Nanobody substitutions against a Bacillaceae helix-turn-helix regulator

The starting design is a 119-residue nanobody that sits against a largely helical surface of a helix-turn-helix transcriptional regulator from Bacillaceae, making contact through all three CDRs and part of its framework.

Target sequence: MVHYEPSSFHLIREIKRMMTEKEYYFLLRRKKKITHIEIAKHIGCSQSLISRYERGNSDMSKIKIEKYRSYIDQK

Starting nanobody: QVKLQESGGGLVQPGGSLRLSCASSVPNSTFYVMGWYRQAPGKQRELVAGINKKGTIYYADSVKGRFTISRDDAKNTVFLQMNSLTTEDTAVYYCNALRITDDDYTFYWGQGTQVTVSS

Computed backbone of the complex, before any changes:
């Protein structure tokens, strides 16, 4: 039996091109179990900003978005 | 409860056609992406085709030009038209859908429908 990462990680990667970058990173963050607190600490902002950014209720600076995506990618 | 139900599988000769249907117990607008996966005996499940809310469509290279995904949002249904079938298309075909909420996401799966392409 081949055992590796649950199918949802592979599913996320397979459907990436059918998603926006924001949606892709939201799914990837959730799959990797990275909390808003953890990312907010890394980029130096509030966890509510991360939450609002992900929901489309607020924007973040380009630099913050880059750090957010980089952190998720490296984990 | 969200429920996906496939139908339309069966036995067909090479070169033949089948149309699979996936009915959802909730409106298609519930899902960001809907699609079809297949799993042949002894192989890993693979994405065959997908369609998102905006109508963006993906096909696996192995099915391009032969398969067509579509949906009927009035009937909460997504379809896979499969033409020019070969024995390599023999598999269980699964409907899959992705729901995204403010705080989470969920993938839903149907139970599968068997497609057998045989002389």
């Amino acid at each position: 039996m081949v055992h590796y990462e649950p199918s949802s990680f592979h599913l996320i990667r397979e459907i990436k091109r059918m998603m926006t970058e924001k949606e892709y990173y939201f799914l990837l963050r959730r799959k990797k179990k990275i909390t808003h607190i953890e990312i907010a600490k890394h980029i130096g902002c509030s966890q509510s900003l991360i939450s609002r950014y992900e929901r489309g209720n607020s924007d973040m600076s380009k630099i913050k978005i880059e750090k957010y995506r980089s952190y998720i990618d490296q984990k | 409860q969200v429920k996906l139900q496939e139908s339309g599988g069966g036995l067909v000769q090479p070169g033949g056609s089948l149309r699979l249907s996936c009915a959802s117990s909730v409106p298609n607008s519930t899902f960001y992406v809907m699609g079809w996966y297949r799993q042949a005996p002894g192989k890993q499940r693979e994405l065959v085709a997908g369609i998102n809310k905006k109508g963006t469509i993906y096909y696996a290279d192995s099915v391009k030009g032969r398969f067509t995904i579509s949906r009927d949002d009035a009937k909460n249904t997504v379809f896979l038209q499969m033409n020019s079938l070969t024995t390599e298309d023999t598999a269980v075909y699964y409907c899959n859908a992705l729901r995204i909420t403010d705080d989470d996401y969920t993938f839903y799966w149907g139970q599968g429908t068997q497609v057998t392409v045989s002389s």

Numbering runs sequentially along each chain and follows no antibody scheme. All structures and effects described here come from computational prediction, not from measurement.

The binder's CDR3 lies across target L11, I12, I15, F26 and L27 and reaches R30 and R55. CDR1 and CDR2 meet the region from target R17 to E23, while framework Y37 and W109 rest on target L11 and framework L47 on target E14. Each variant is compared with the parent sequence, the best design up to that point.

The first variant makes the substitution L98->R in CDR3, where the leucine packs against target L27. The predicted effect is strongly negative. The model finds no convincing placement for the binder, plausibly because a long, charged side chain is costly to bury against a nonpolar surface.

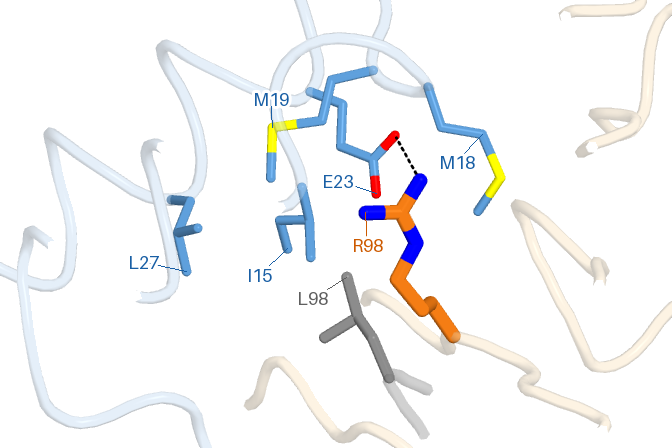
L98->R with target I15, M18, M19, E23 and L27; in close-ups the old side chain is gray, the new one orange and the target's residues blue. These views use one predicted model apiece and draw its polar contacts as dashes; only those that persist from model to model count as bonds in the text.

D104->F and Y105->D change neighboring CDR3 positions. D104 forms a salt bridge with target R30, and Y105 lies against target L27 and R30. Together they have a negative predicted effect. D105 still touches both residues and forms salt bridges with target R30 and K31, while F104 and binder T101 make backbone hydrogen bonds to R30. The new charge pairs apparently do not repay the loss of the tyrosine ring and the original salt bridge, though the two costs cannot be separated.

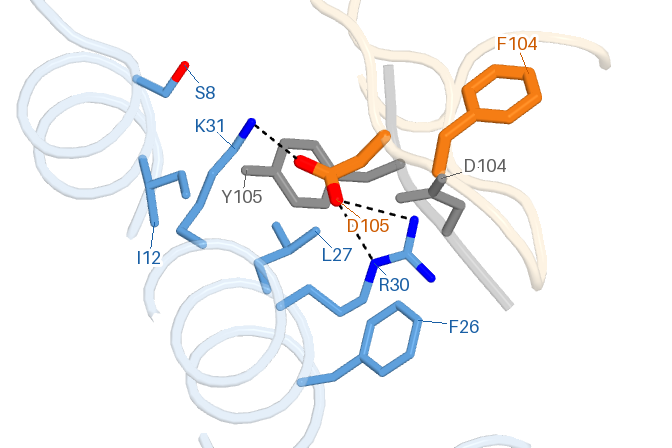
Y105->D and D104->F with target S8, I12, F26, L27, R30 and K31.

Another variant pairs D104->S with F107->K, replacing the aspartate that meets target R30 and the phenylalanine that covers target S8, L11, I12 and I15. The prediction is sharply negative, and no reliable complex emerges. Putting a lysine on a mostly hydrophobic patch is a likely cause, but the serine also gives up a charge pair.

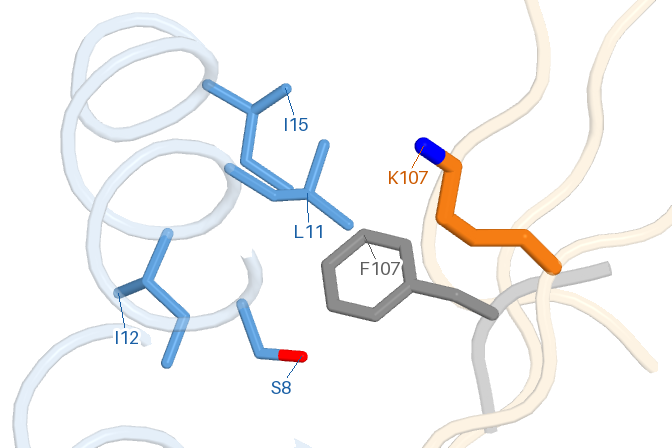
F107->K with target S8, L11, I12 and I15.

L98->E and D103->G alter the leucine on target L27 and an aspartate that makes a backbone hydrogen bond to target R30. This pair has a large negative predicted effect, leaving the binding mode uncertain. Glutamate may suit the nonpolar site no better than arginine does, and glycine may also loosen the loop.

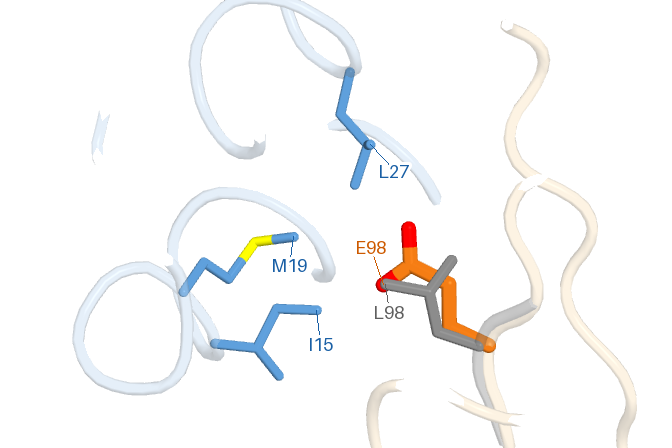
L98->E with target I15, M19 and L27, the variant laid onto the earlier design's pose.

I100->F and F107->W enlarge two hydrophobic CDR3 residues, the first touching target F26 and L27 and the second target S8, L11, I12 and I15. The predicted effect is negative by a wide margin. Without a trustworthy pose the cause is unclear, but one or both larger rings may not fit the available space.

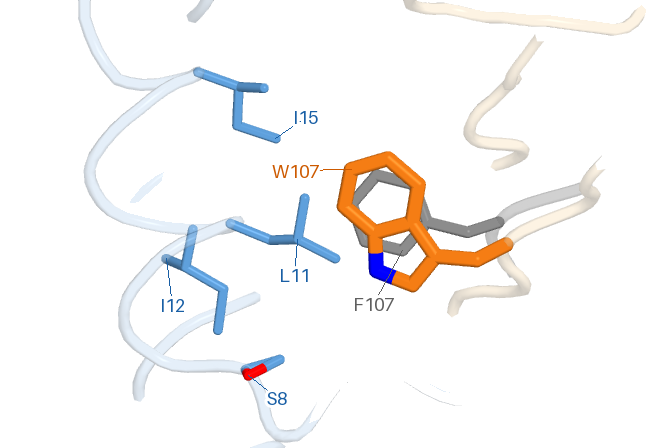
F107->W with target S8, L11, I12 and I15.

Y32->N in CDR1 comes with F107->I. The tyrosine packs against target M19 and E23 and hydrogen bonds to E23, while the phenylalanine covers the patch around target L11. The predicted effect is positive, and both substitutions enter the parent sequence. N32 retains the hydrogen bond without the packing, and I107 reaches only target S8 and L11. Reduced contact does not explain the gain. One possibility is that a smaller polar residue beside target E23 lets the binder settle more comfortably.

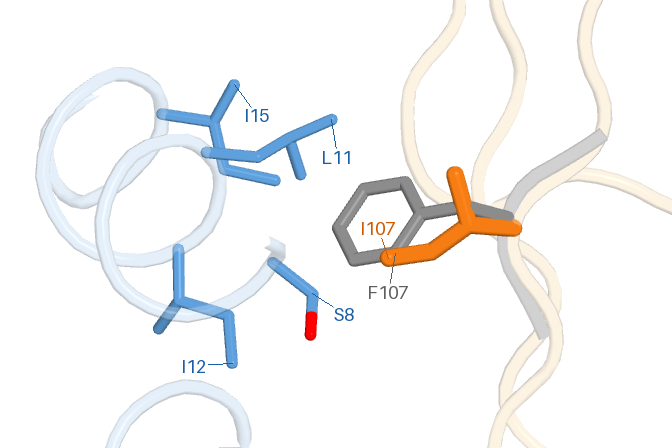
F107->I with target S8, L11, I12 and I15.

On this parent, Y105->R replaces the ring lying against target L27 and R30. The result is a strongly negative predicted effect, with no dependable docking arrangement. Arginine probably brings positive charge too near target R30 and K31, besides removing the aromatic surface.

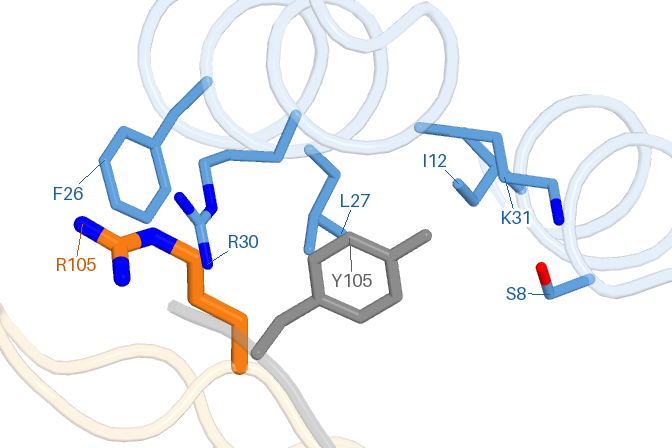
Y105->R with target S8, I12, F26, L27, R30 and K31.

L98->Y puts an aromatic residue in place of the leucine that contacts target L27. Here the prediction is negative. Y98 packs against target I15 and M19 instead of L27, binder V33 picks up target M19, and binder I107 loses target L11. The ring seems to find room only by disturbing the surrounding fit.

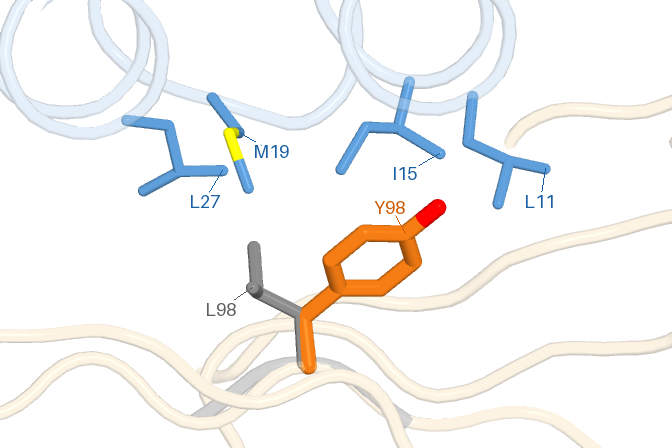
L98->Y with target L11, I15, M19 and L27.

N32->Y restores the starting residue where asparagine hydrogen bonds to target E23, and Y105->F removes the hydroxyl from the ring on target L27 and R30. Their combined predicted effect is heavily negative. Y32 recovers its old contacts, while F105 touches target S8, I12, L27 and K31 but no longer R30. The changes spread: binder K54 gains a salt bridge with target E23, the backbone hydrogen bond to target R30 passes from binder D103 to T101 and D102, and binder L47 and I100 lose target E14 and E23, respectively. The hydroxyl may help hold CDR3 in register, but the returning Y32 could share the blame.

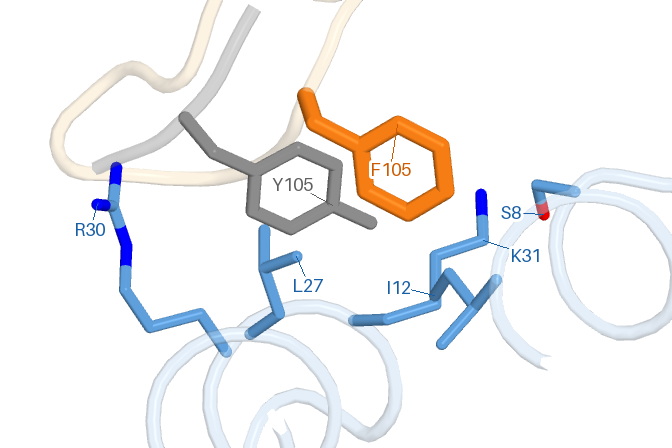
Y105->F with target S8, I12, L27, R30 and K31.

I100->V shortens by one carbon a side chain that, in the current parent, touches target E23, F26 and L27. Small as the change is, the predicted effect is large and negative. Valine retains only target F26, suggesting that this site needs the reach of isoleucine.

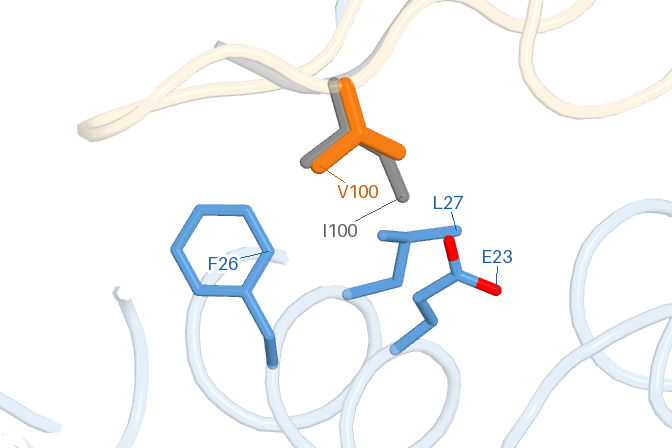
I100->V with target E23, F26 and L27.

T56->P changes a CDR2 residue with no consistent target contact. It is combined with D103->N, at an aspartate that now has a salt bridge to target R55 as well as its backbone hydrogen bond to target R30. The prediction turns strongly negative. N103 keeps the hydrogen bond but loses the salt bridge, binder L47 shifts from target E14 to M18, and binder N52 gains a hydrogen bond to target E23. The missing charge is a reasonable explanation, although proline may also distort CDR2.

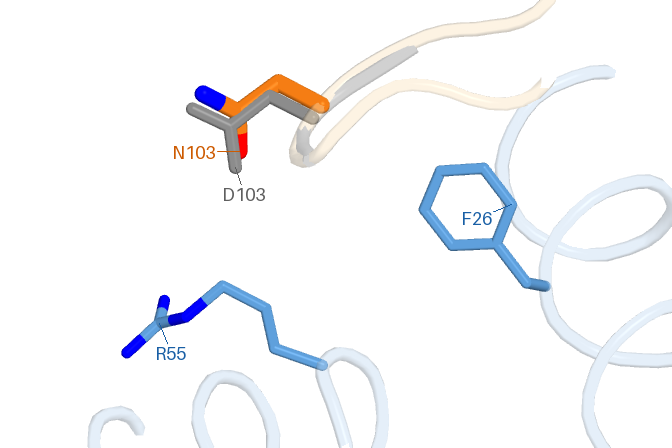
D103->N with target F26 and R55.

V33->Q and D102->S replace a CDR1 valine resting on target M18 and a CDR3 aspartate that only grazes target F26 and R55. A large negative effect is predicted. Q33 packs against target I15 and M18 and hydrogen bonds to the M18 backbone, and S102 packs against target R55. These added contacts do not account for the decline, though burying a polar amide among hydrophobic residues might.

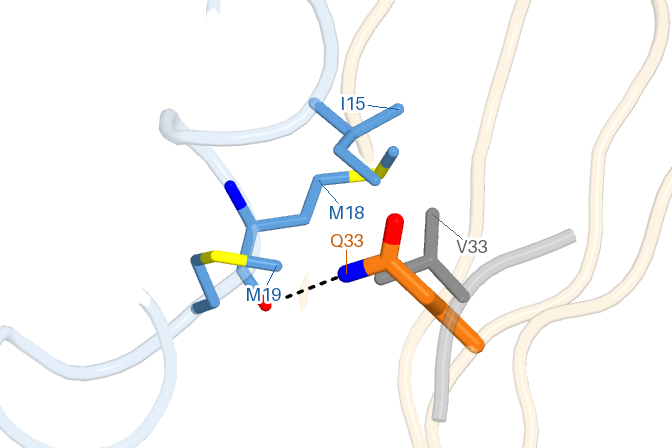
V33->Q with target I15, M18 and M19.

Y58->Q, at a CDR2 tyrosine lying on target M18, is tried with D102->P, at the aspartate loosely touching target F26 and R55. This variant has a positive predicted effect and becomes the parent sequence. Q58 hydrogen bonds to the backbone of target E14 while packing against R17 and M18, and P102 packs against target R55. Glutamine may add a useful polar anchor, and proline may stiffen CDR3 in a way serine cannot, but neither substitution is tested alone.

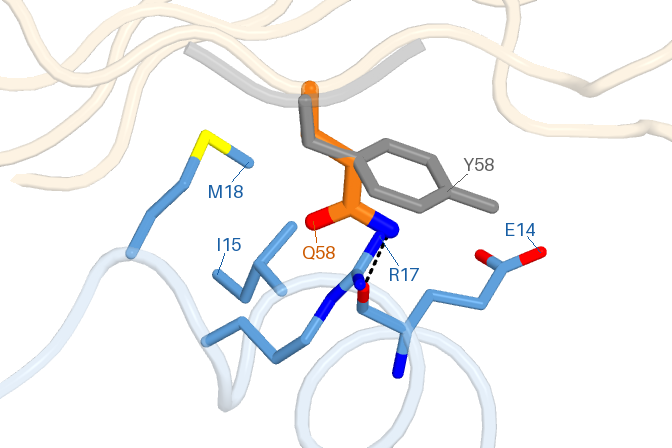
Y58->Q with target E14, I15, R17 and M18.

I51->L and T56->V lie in CDR2, where the isoleucine brushes target M18 and the threonine now brushes target R17 and M18. The predicted effect is essentially neutral, and the parent sequence is retained. The new residues make the same faint contacts, as might be expected of conservative changes at the rim.

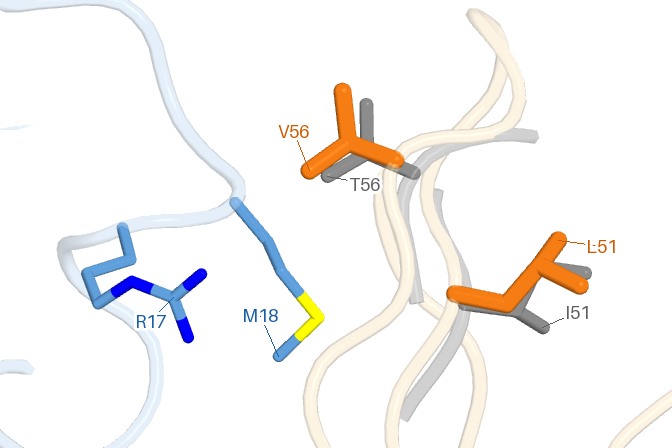
T56->V and I51->L with target R17 and M18.

I107->F returns the starting residue to a position where isoleucine now contacts only target L11. The predicted effect is positive, and the substitution is carried forward. F107 spans target L11, I12 and I15. Binder V33 gains target I15 and binder L47 gains a backbone hydrogen bond to target E14, while binder Y94 loses target H3. The ring probably covers this patch more fully. That suggests the earlier gain from Y32->N with F107->I came from the asparagine, although the parent has changed in between.

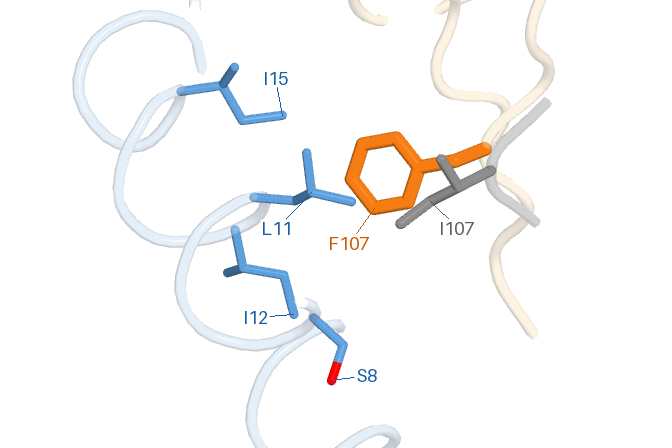
I107->F with target S8, L11, I12 and I15.

L98->M and F107->V change the leucine on target L27 and the ring on target L11, I12 and I15. For this pair the predicted effect is strongly negative. M98 contacts target I15 as well as L27, but V107 touches only L11, and binder L47 loses its hydrogen bond to target E14. Uncovering the hydrophobic patch is a likely cost, and the more flexible methionine may add to it.

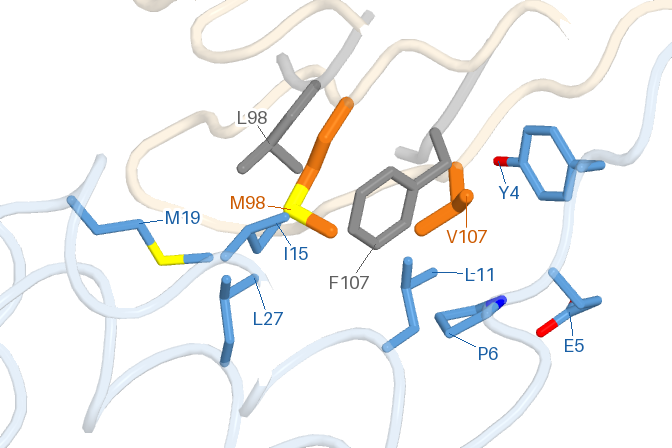
F107->V and L98->M with target Y4, E5, P6, L11, I15, M19 and L27.

The best design overall carries Y32->N, Y58->Q and D102->P, with F107 back as it began. Its interface is modelled with confidence, and its predicted improvement over the start is large.

Final nanobody: QVKLQESGGGLVQPGGSLRLSCASSVPNSTFNVMGWYRQAPGKQRELVAGINKKGTIQYADSVKGRFTISRDDAKNTVFLQMNSLTTEDTAVYYCNALRITPDDYTFYWGQGTQVTVSS

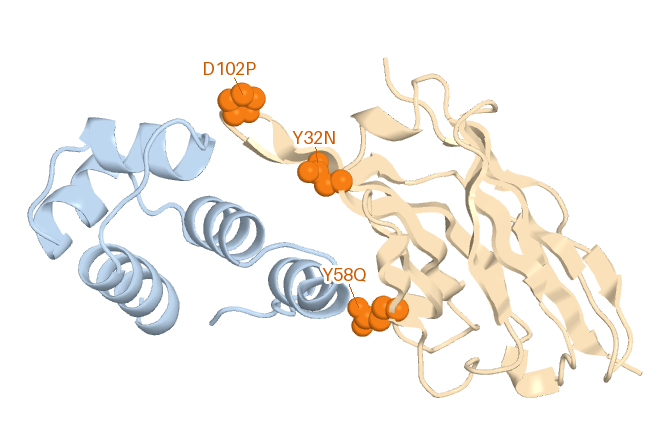
The whole final complex, with the target pale blue, the binder pale orange and side chains that differ from the start as orange spheres.

The predictions favor closely fitted hydrophobic residues at the center of this interface: binder L98 on target L27, I100 across target E23, F26 and L27, and F107 over target L11, I12 and I15. Binder Y105 is favored against target L27 and R30, and V33 against target I15 and M18. Framework Y37, L47 and W109 also contact the target but are untested.

Around that core, the favored design places acidic D103 and D104 against target R55 and R30, amides at 32 and 58 to hydrogen bond with target E23 and the E14 backbone, and proline at 102. The support for these choices comes from paired substitutions, so their individual value is less certain. Binder positions 51 and 56 appear to tolerate conservative changes.

The predictions argue against charge at binder 98, 105 or 107, larger rings at 98, 100 or 107, and shortening 100 or 107. They also caution against trading a well-fitted side chain for extra salt bridges or hydrogen bonds, since several variants gain such contacts and still fare worse.